# Antibody variants against a DUF7124 protein

The target was a DUF7124 domain-containing protein from Halobacteria: MTSETMTLAFELAALQRTREPQAVVVDARRWAQHVGLLSADPDAADVFSAEHLVRRDFQVRSTFLSLRRLSSRFQTERHVLVGDASEQPESLPQDGWEYLGLEDAATAAGWDLEDPETTSRTRWSRWSDRVSRTRK

The starting antibody Fv, numbered sequentially along each chain: VH: EVQLVESGGGLVQPGGSLRLSCAASGFTFSSYYMNWVRQAPGKGLEWVGQIIEIMPTSTTHYAESVKGRFTISRDDSKNSLYLQMNSLKTEDTAVYYCAREKKGSSKGIDYWGQGTTVTVSS VL: DIVMTQTPLSLSVTPGQPASISCKSSQSLLLEGRFTSLNWVLQKPGQSPQRLIYEVSKRDSGVPDRFSGSGSGTDFTLKISRVEAEDVGVYYCMQHYDLYTFGQGTKLEIK

In silico complex, binder last:
């Protein structure tokens, strides 16, 4: 069985949940031919990419037309969207696109995720005032 | 405890074939890319090839010295890695190691197996 | 292919004395501005290879702090501040910037 070529799109929100976004993208480039971002907020995506040194082959909005154009531009055998939600968005074209929730993708690919419970449970660290004001 | 145990080595004539196996245990096999590395008697380490497998797609890469003759495969349901060696040459005589590489880490090979010896001689 | 050149190829050291091994790559190993894909591996006599150092200078778990790695770009060094008998073996640098290649190895012996 020959390996299939792939175009891989990360929702920005999904990539933001990874512990080391640059390492994730670098790893993905070992098996995906084109890797890029999907974002409703292009400025946020630009800031994120500059901050984390993420190289993008493309950056598009999360619309049916943008995704259709992307699959026409990058004519790989597979087009995969990695998203933050467990269910695929309605904007995902049903023909030629596959959806994978970030947790399933990270399990399959071995990527480390940030612990969302840590952020939401900062209050119970009880002394959230106690100091960890080393934010970045 | 992490283990990688190679088997299937032996004596074979030039032009022959041999299939090596590597049994993995003590870790989640599917979280790792796998490599074969060999070491000729009294010589240094030489990378043979790798298999990169994600969401049933796999991609293999090979050293030029073995390309077209060796085939790497894996079966995650059996926690096993394989090396099919065809058209063997005396230069292929070596200890063969399987080696793992954590997916998504960018840290390279982190653990090596025990090795199995292949001798290609007339 | 990226060629990795080690010097020296053989090193004989009095116990307690320092040792230094050089590794030079034929091209930069800096991947995407951040990851320097250079590891050091030790093969003790009769044993399988084991990783000592990854990403130039980061010691693997259980590796004594007498081992240190340094360097950047194309020039890398492994140092042992005080060689002990258990340190005998062959040391390899290896790159994983583009597939894998190894240096020729440096055999460390005790005088």
């Amino acid at each position: 069985m020959t390996s299939e070529t792939m175009t891989l799109a990360f929702e920005l929100a999904a990539l933001q949940r990874t512990r080391e976004p640059q390492a994730v993208v670098v790893d993905a480039r070992r098996w995906a031919q084109h890797v890029g971002l999907l974002s409703a907020d292009p400025d946020a995506a630009d800031v994120f990419s500059a901050e984390h040194l993420v190289r993008r082959d493309f950056q598009v909005r999360s619309t049916f037309l943008s995704l259709r154009r992307l699959s026409s531009r990058f004519q790989t055998e597979r087009h995969v969207l990695v998203g933050d939600a467990s269910e695929q968005p309605e904007s995902l074209p049903q023909d030629g696109w596959e959806y994978l929730g970030l947790e399933d993708a990270a399990t399959a690919a071995g990527w480390d995720l940030e612990d969302p419970e840590t952020t939401s449970r900062t209050r119970w660290s009880r002394w959230s005032d106690r100091v960890s004001r080393t934010r970045k | 405890e992490v283990q990688l145990v190679e088997s299937g080595g032996g004596l074979v004539q030039p032009g022959g074939s041999l299939r090596l196996s590597c049994a993995a245990s003590g870790f989640t096999f599917s979280s790792y890319y796998m490599n074969w590395v060999r070491q000729a008697p009294g010589k240094g380490l030489e990378w043979v090839g790798q298999i990169i497998e994600i969401m049933p797609t796999s991609t293999t890469h090979y050293a030029e010295s073995v390309k077209g003759r060796f085939t790497i495969s894996r079966d995650d349901s059996k926690n096993s890695l394989y090396l099919q060696m065809n058209s063997l040459k005396t230069e292929d005589t070596a200890v063969y190691y399987c080696a793992r590489e954590k997916k998504g880490s960018s840290k390279g090979i982190d653990y090596w197996g025990q090795g199995t010896t292949v001798t290609v001689s007339s | 292919d990226i060629v990795m050149t080690q010097t020296p190829l053989s090193l004989s050291v009095t116990p307690g004395q320092p040792a230094s091994i050089s590794c030079k790559s034929s091209q930069s190993l800096l991947l995407e501005g951040r990851f320097t894909s250079l590891n050091w591996v030790l093969q003790k006599p009769g044993q399988s290879p084991q990783r000592l150092i990854y990403e130039v200078s980061k010691r693997d778990s259980g590796v004594p702090d007498r081992f240190s790695g340094s360097g950047s770009g194309t020039d890398f060094t492994l140092k042992i501040s005080r060689v002990e008998a258990e340190d005998v073996g062959v040391y390899y640098c290896m790159q994983h910037y583009d597939l894998y290649t190894f240096g020729q190895g440096t055999k460390l012996e005790i005088k």

All structures and binding effects here were predicted by computation, not measured.

1. The first mutant was heavy-chain Lys107His + light-chain Glu32Tyr. Lys107 had no steady target contact, while Glu32 touched target Val26, formed a salt bridge with Arg55 and hydrogen-bonded to Gln22 through its backbone. Predicted affinity was lower, so the starting design remained the incumbent. The complex could not be modelled reliably, leaving the cause unclear.

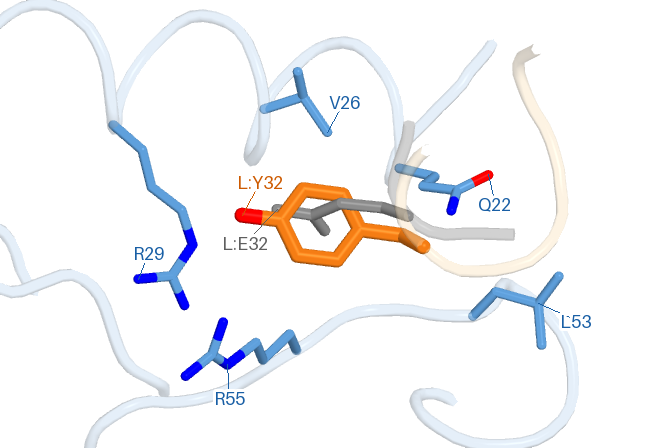
Light-chain Glu32Tyr, with the old side chain gray, the new one orange, and target residues including Gln22, Val26 and Arg55 blue. Only one of the repeated predictions is pictured each time, with dashes for its possible hydrogen bonds; the discussion ignores those that don't recur across predictions.

2. Next came heavy-chain Met55Phe + Ser106Leu. Met55, in CDR-H2, touched target Ala108 and made a backbone hydrogen bond to Arg78; Ser106, in CDR-H3, grazed target Val26. This mutant was predicted to bind far better and became the incumbent. Phe55 nestled among target Met6, Trp31, Leu100, Ala105 and Ala108, while Leu106 lay against target Ala23, Val26 and Asp27. Added hydrophobic burial probably outweighed the loss of hydrogen bonds to Asp27, though neither edit could be credited alone.

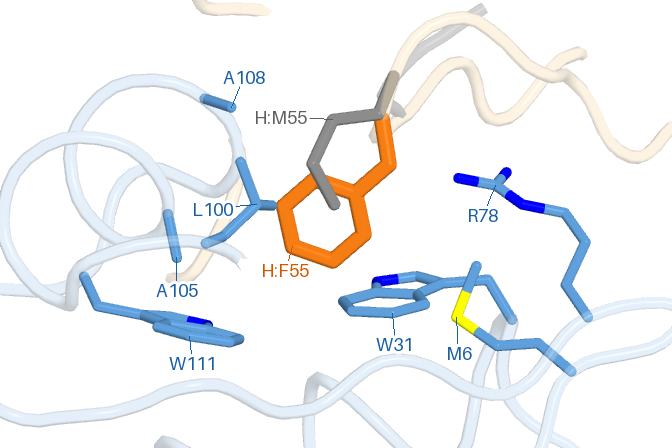
Heavy-chain Met55Phe with target Met6, Trp31, Leu100, Ala105 and Ala108.

3. Heavy-chain Phe55Trp + light-chain Phe35Leu enlarged the ring in that hydrophobic pocket and removed a CDR-L1 ring resting on target Gln22, Ala23 and Val26. The pair was computed to be strongly unfavorable and was dropped. No dependable structure emerged, but crowding by tryptophan or poorer coverage by leucine could have contributed.

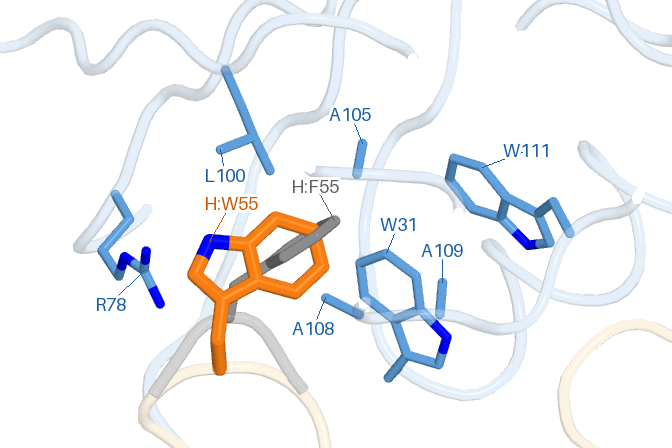
Heavy-chain Phe55Trp with target Trp31, Leu100, Ala108 and Trp111.

4. Heavy-chain Ile52Val + Leu106Gln altered residues that touched target Arg30 and Trp31, and target Ala23, Val26 and Asp27, respectively. The mutant was predicted to bind worse than the incumbent. Val52 retained only target Trp31, and Gln106 only target Val26, suggesting that smaller or more polar side chains covered this helix less well.

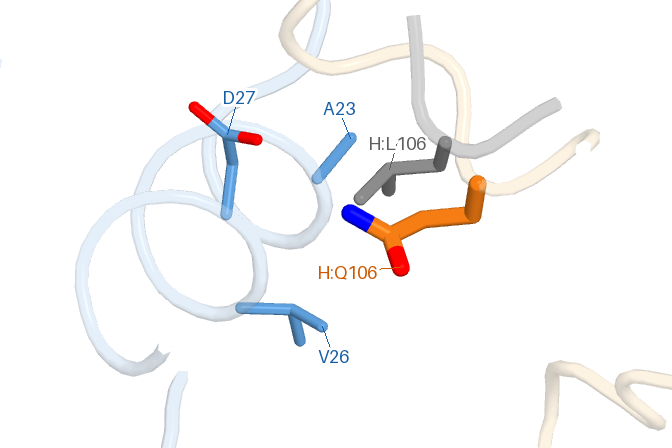
Heavy-chain Leu106Gln with target Ala23, Val26 and Asp27.

5. Heavy-chain Leu106Val changed only the leucine lying across target Ala23, Val26 and Asp27. It was predicted to be deleterious, so leucine stayed. Valine kept the first two contacts but fell short of Asp27, which regained hydrogen bonds from heavy-chain Tyr33 and Gly104. Light-chain Arg34 also lost its salt bridge to target Glu20. Reach apparently mattered here as well as hydrophobicity.

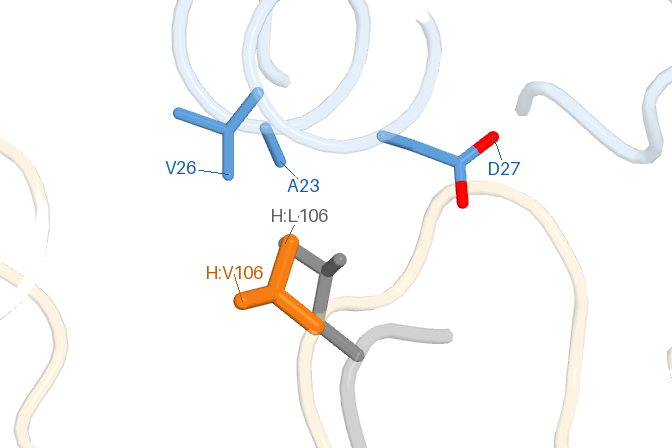
Heavy-chain Leu106Val with target Ala23, Val26 and Asp27.

6. Heavy-chain Tyr33Phe + light-chain Ser37Phe followed. Tyr33, in CDR-H1, leaned on target Arg30 and hydrogen-bonded to Trp31; Ser37 had no lasting contact. Predicted affinity was higher, and both edits were carried forward. Yet Phe33 only brushed target Trp31, Phe37 only brushed target Val26, and some contacts elsewhere disappeared. The contacts did not explain the gain.

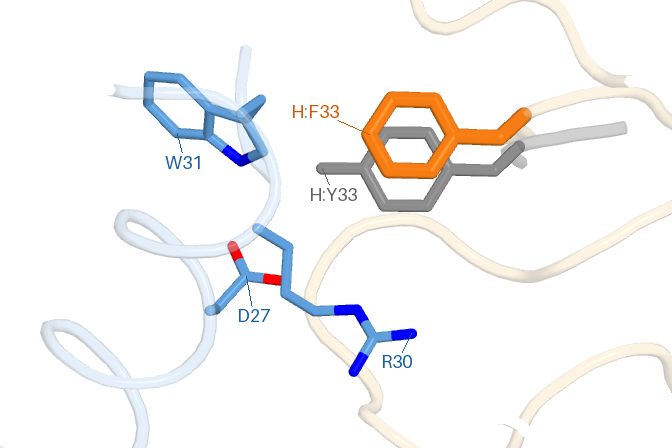
Heavy-chain Tyr33Phe with target Asp27, Arg30 and Trp31.

7. Heavy-chain Ile52Met replaced a CDR-H2 residue that now rested on target Trp31 alone. The edit was computed to be favorable and joined the incumbent. Methionine kept that contact, while heavy-chain Thr57 shifted from hydrogen bonding with target Arg78 to packing against it. A flexible, unbranched side chain may have fitted more comfortably, but the contacts offered little evidence.

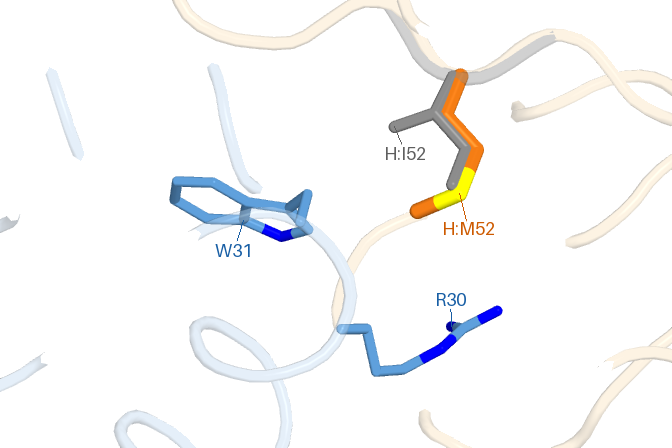
Heavy-chain Ile52Met with target Arg30 and Trp31.

8. In heavy-chain Ile109Pro + light-chain Glu32Tyr, the old isoleucine made no steady contact, whereas the glutamate bonded to target Gln22 and Arg55. By the model, this mutant was less likely to bind, and it was set aside. Tyr32 traded those bonds for packing against target Val26 and Arg55, while Pro109 stayed off the target. Either that trade or proline's constraint on the CDR-H3 backbone could have been responsible.

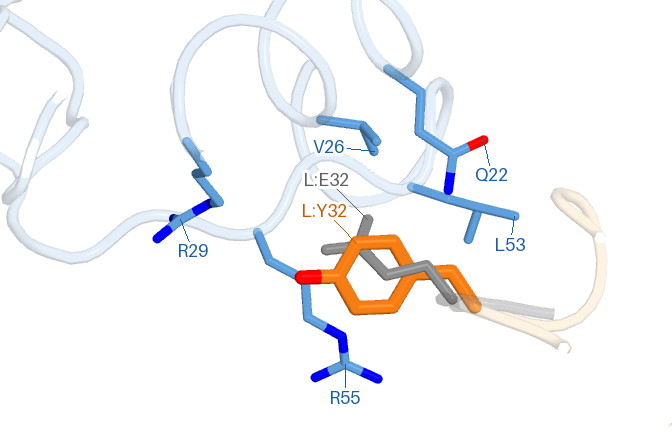
Light-chain Glu32Tyr with target Gln22, Val26 and Arg55.

9. Heavy-chain Lys107Ser + light-chain Glu32Tyr again changed a CDR-H3 residue without a steady partner and the glutamate that held target Gln22 and Arg55. Predicted affinity was far lower, and the incumbent stood. The antibody adopted a different pose, in which neither new residue consistently touched the target. Lys107 may have supported the original arrangement indirectly, though it was never edited alone.

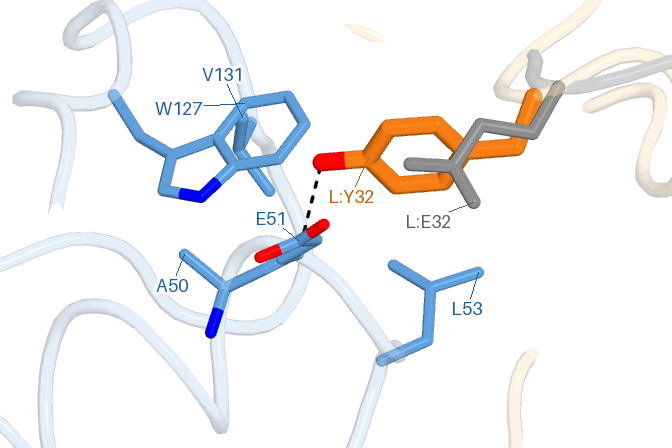
Light-chain Glu32Tyr, with the old binder laid onto the new pose, and target Ala50, Glu51, Leu53, Trp127 and Val131.

10. Heavy-chain Gly104Ile added a branched side chain where the CDR-H3 backbone hydrogen-bonded to the backbone of target Ala109. This single edit was predicted to be strongly deleterious and was rejected. The model could not place the antibody confidently. Such a close approach plausibly depended on glycine's small size or backbone freedom.

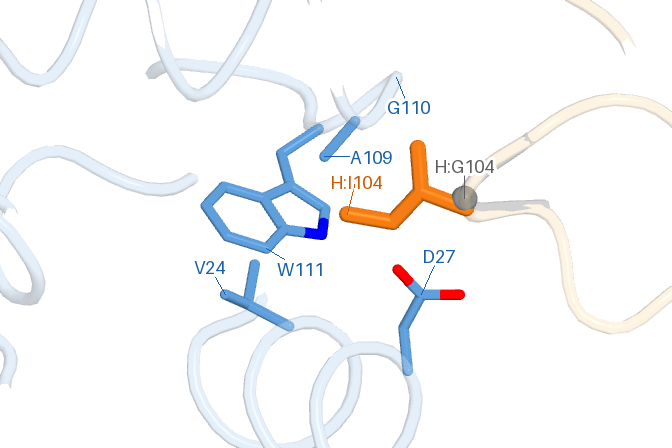
Heavy-chain Gly104Ile laid onto the incumbent's pose, with target Asp27, Ala109, Gly110 and Trp111.

11. Heavy-chain Phe55Tyr + light-chain Glu32Tyr added a hydroxyl to the ring surrounded by target Met6, Trp31, Val80 and Leu100, and replaced the partner of target Gln22 and Arg55. The mutant was predicted to bind far worse, so neither edit was kept. With no reliable pose, the reason remained a guess: burying a hydroxyl in a nonpolar pocket is usually costly.

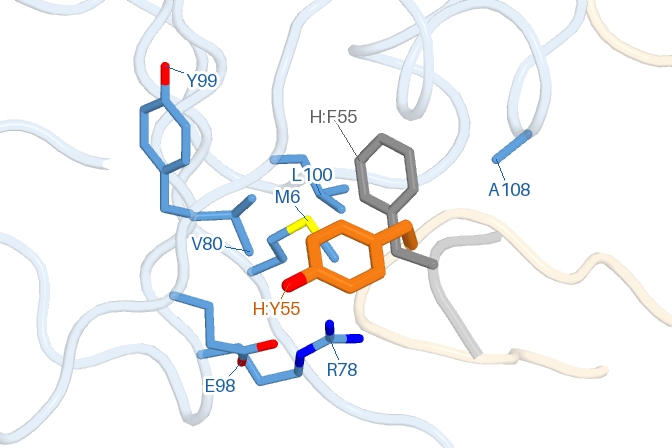
Heavy-chain Phe55Tyr laid onto the incumbent's pose, with target Met6, Arg78, Val80 and Leu100.

12. Heavy-chain Gly104Ile + Leu106Ile changed the glycine bonded to target Ala109 and the leucine covering target Ala23, Val26 and Asp27. Computed to be highly unfavorable, the pair was discarded. Its binding mode was uncertain. Gly104Ile had already caused a large predicted loss alone, so little could be learned about Ile106.

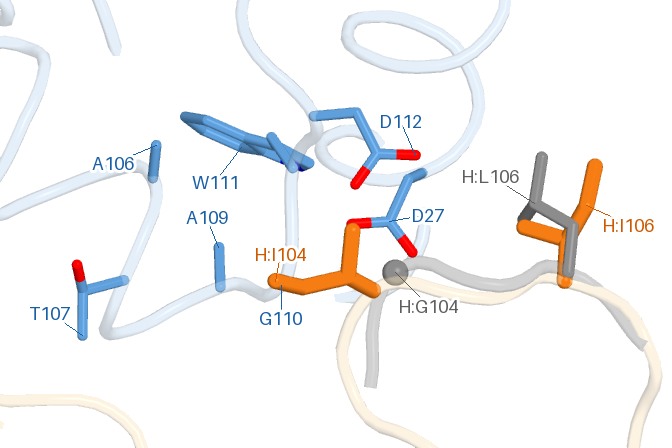
Heavy-chain Gly104Ile + Leu106Ile laid onto the incumbent's pose, with target Asp27, Ala109, Gly110 and Trp111.

13. The next mutant combined heavy-chain Phe33Leu + Phe55Tyr + light-chain Glu32Met. Phe33 skimmed target Arg30 and Trp31, Phe55 filled the hydrophobic pocket, and Glu32 bonded to target Gln22 and Arg55. The model rated it far less likely to bind than the incumbent and gave no trustworthy pose. Tyr55 was again a suspect, but the edits could not be separated.

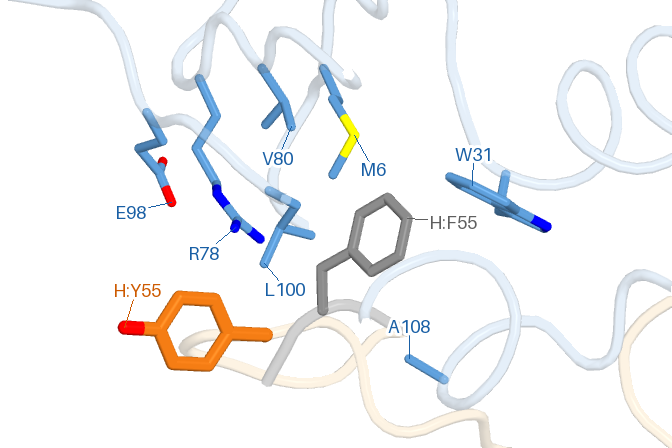
Heavy-chain Phe55Tyr laid onto the incumbent's pose, with target Met6, Trp31, Val80 and Leu100.

14. Heavy-chain Pro56Gly + Ile109Ala + light-chain Glu32Tyr replaced two residues lacking steady contacts, plus the glutamate bonded to target Gln22 and Arg55. The combination was predicted to be beneficial and became the incumbent. Gly56 grazed target Arg78, the new alanine stayed clear, and Tyr32 lay against target Val26 and Arg55. Heavy-chain Phe55 also reached target Ala109 and Trp111, and heavy-chain Phe33 settled onto target Trp31 as heavy-chain Met52 left it. Since Tyr32 had made the same contacts in mutant 8, the difference probably arose in the heavy-chain loops, perhaps through greater flexibility.

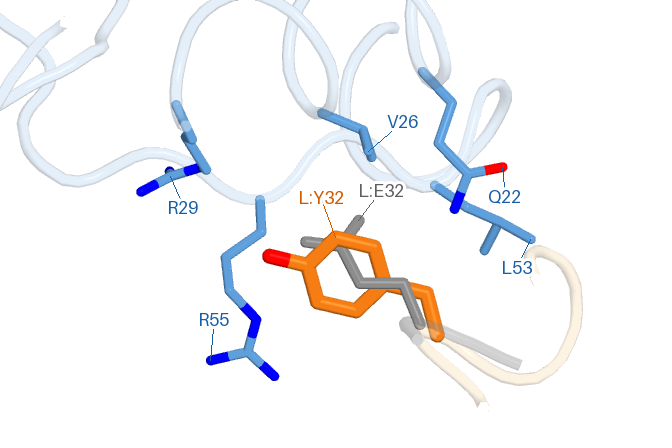
Light-chain Glu32Tyr with target Gln22, Val26, Arg29 and Arg55.

Mutant 14 was the best overall and was predicted to bind far better than the start, with a confidently modelled interface. It carried heavy-chain Tyr33Phe + Ile52Met + Met55Phe + Pro56Gly + Ser106Leu + Ile109Ala and light-chain Glu32Tyr + Ser37Phe.

Its sequence: VH: EVQLVESGGGLVQPGGSLRLSCAASGFTFSSYFMNWVRQAPGKGLEWVGQIMEIFGTSTTHYAESVKGRFTISRDDSKNSLYLQMNSLKTEDTAVYYCAREKKGSLKGADYWGQGTTVTVSS VL: DIVMTQTPLSLSVTPGQPASISCKSSQSLLLYGRFTFLNWVLQKPGQSPQRLIYEVSKRDSGVPDRFSGSGSGTDFTLKISRVEAEDVGVYYCMQHYDLYTFGQGTKLEIK

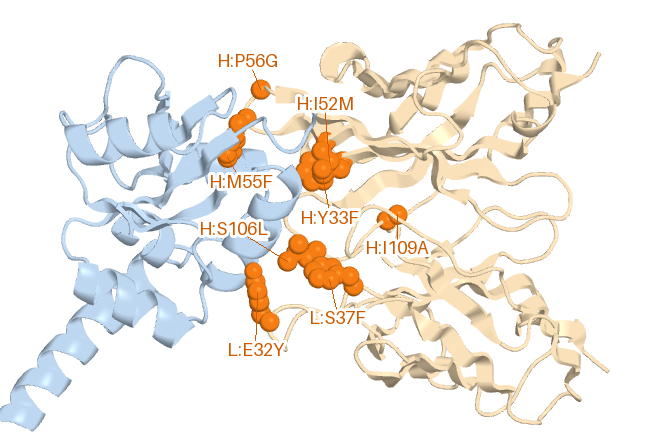
The final complex, with the target pale blue, the binder pale orange and side chains that differ from the start as orange spheres.

Against this target, the predictions favored well-fitted hydrophobic side chains at two sites. Heavy-chain Phe55 occupied the pocket around target Met6, Trp31 and Leu100, with heavy-chain Phe33 and Ile54 also covering Trp31. Heavy-chain Leu106 and light-chain Leu31, Tyr32 and Phe35 covered the helix around target Val26. Polar contacts completed the interface: heavy-chain Glu101 and light-chain Arg34 formed salt bridges with target Arg30 and Glu20, while heavy-chain Thr57 and Gly104 hydrogen-bonded to target Arg78 and Ala109, respectively.

In the heavy chain, the predictions argued most directly against bulky isoleucine in place of Gly104 and against shortening Leu106, and they preferred methionine to isoleucine at 52. Tryptophan or tyrosine at 55, proline at 109 and replacements for Lys107 also looked worth avoiding, though these were only tested alongside other edits. Light-chain Tyr32 appeared in both favorable and unfavorable mutants, so it was best judged together with its accompanying edits.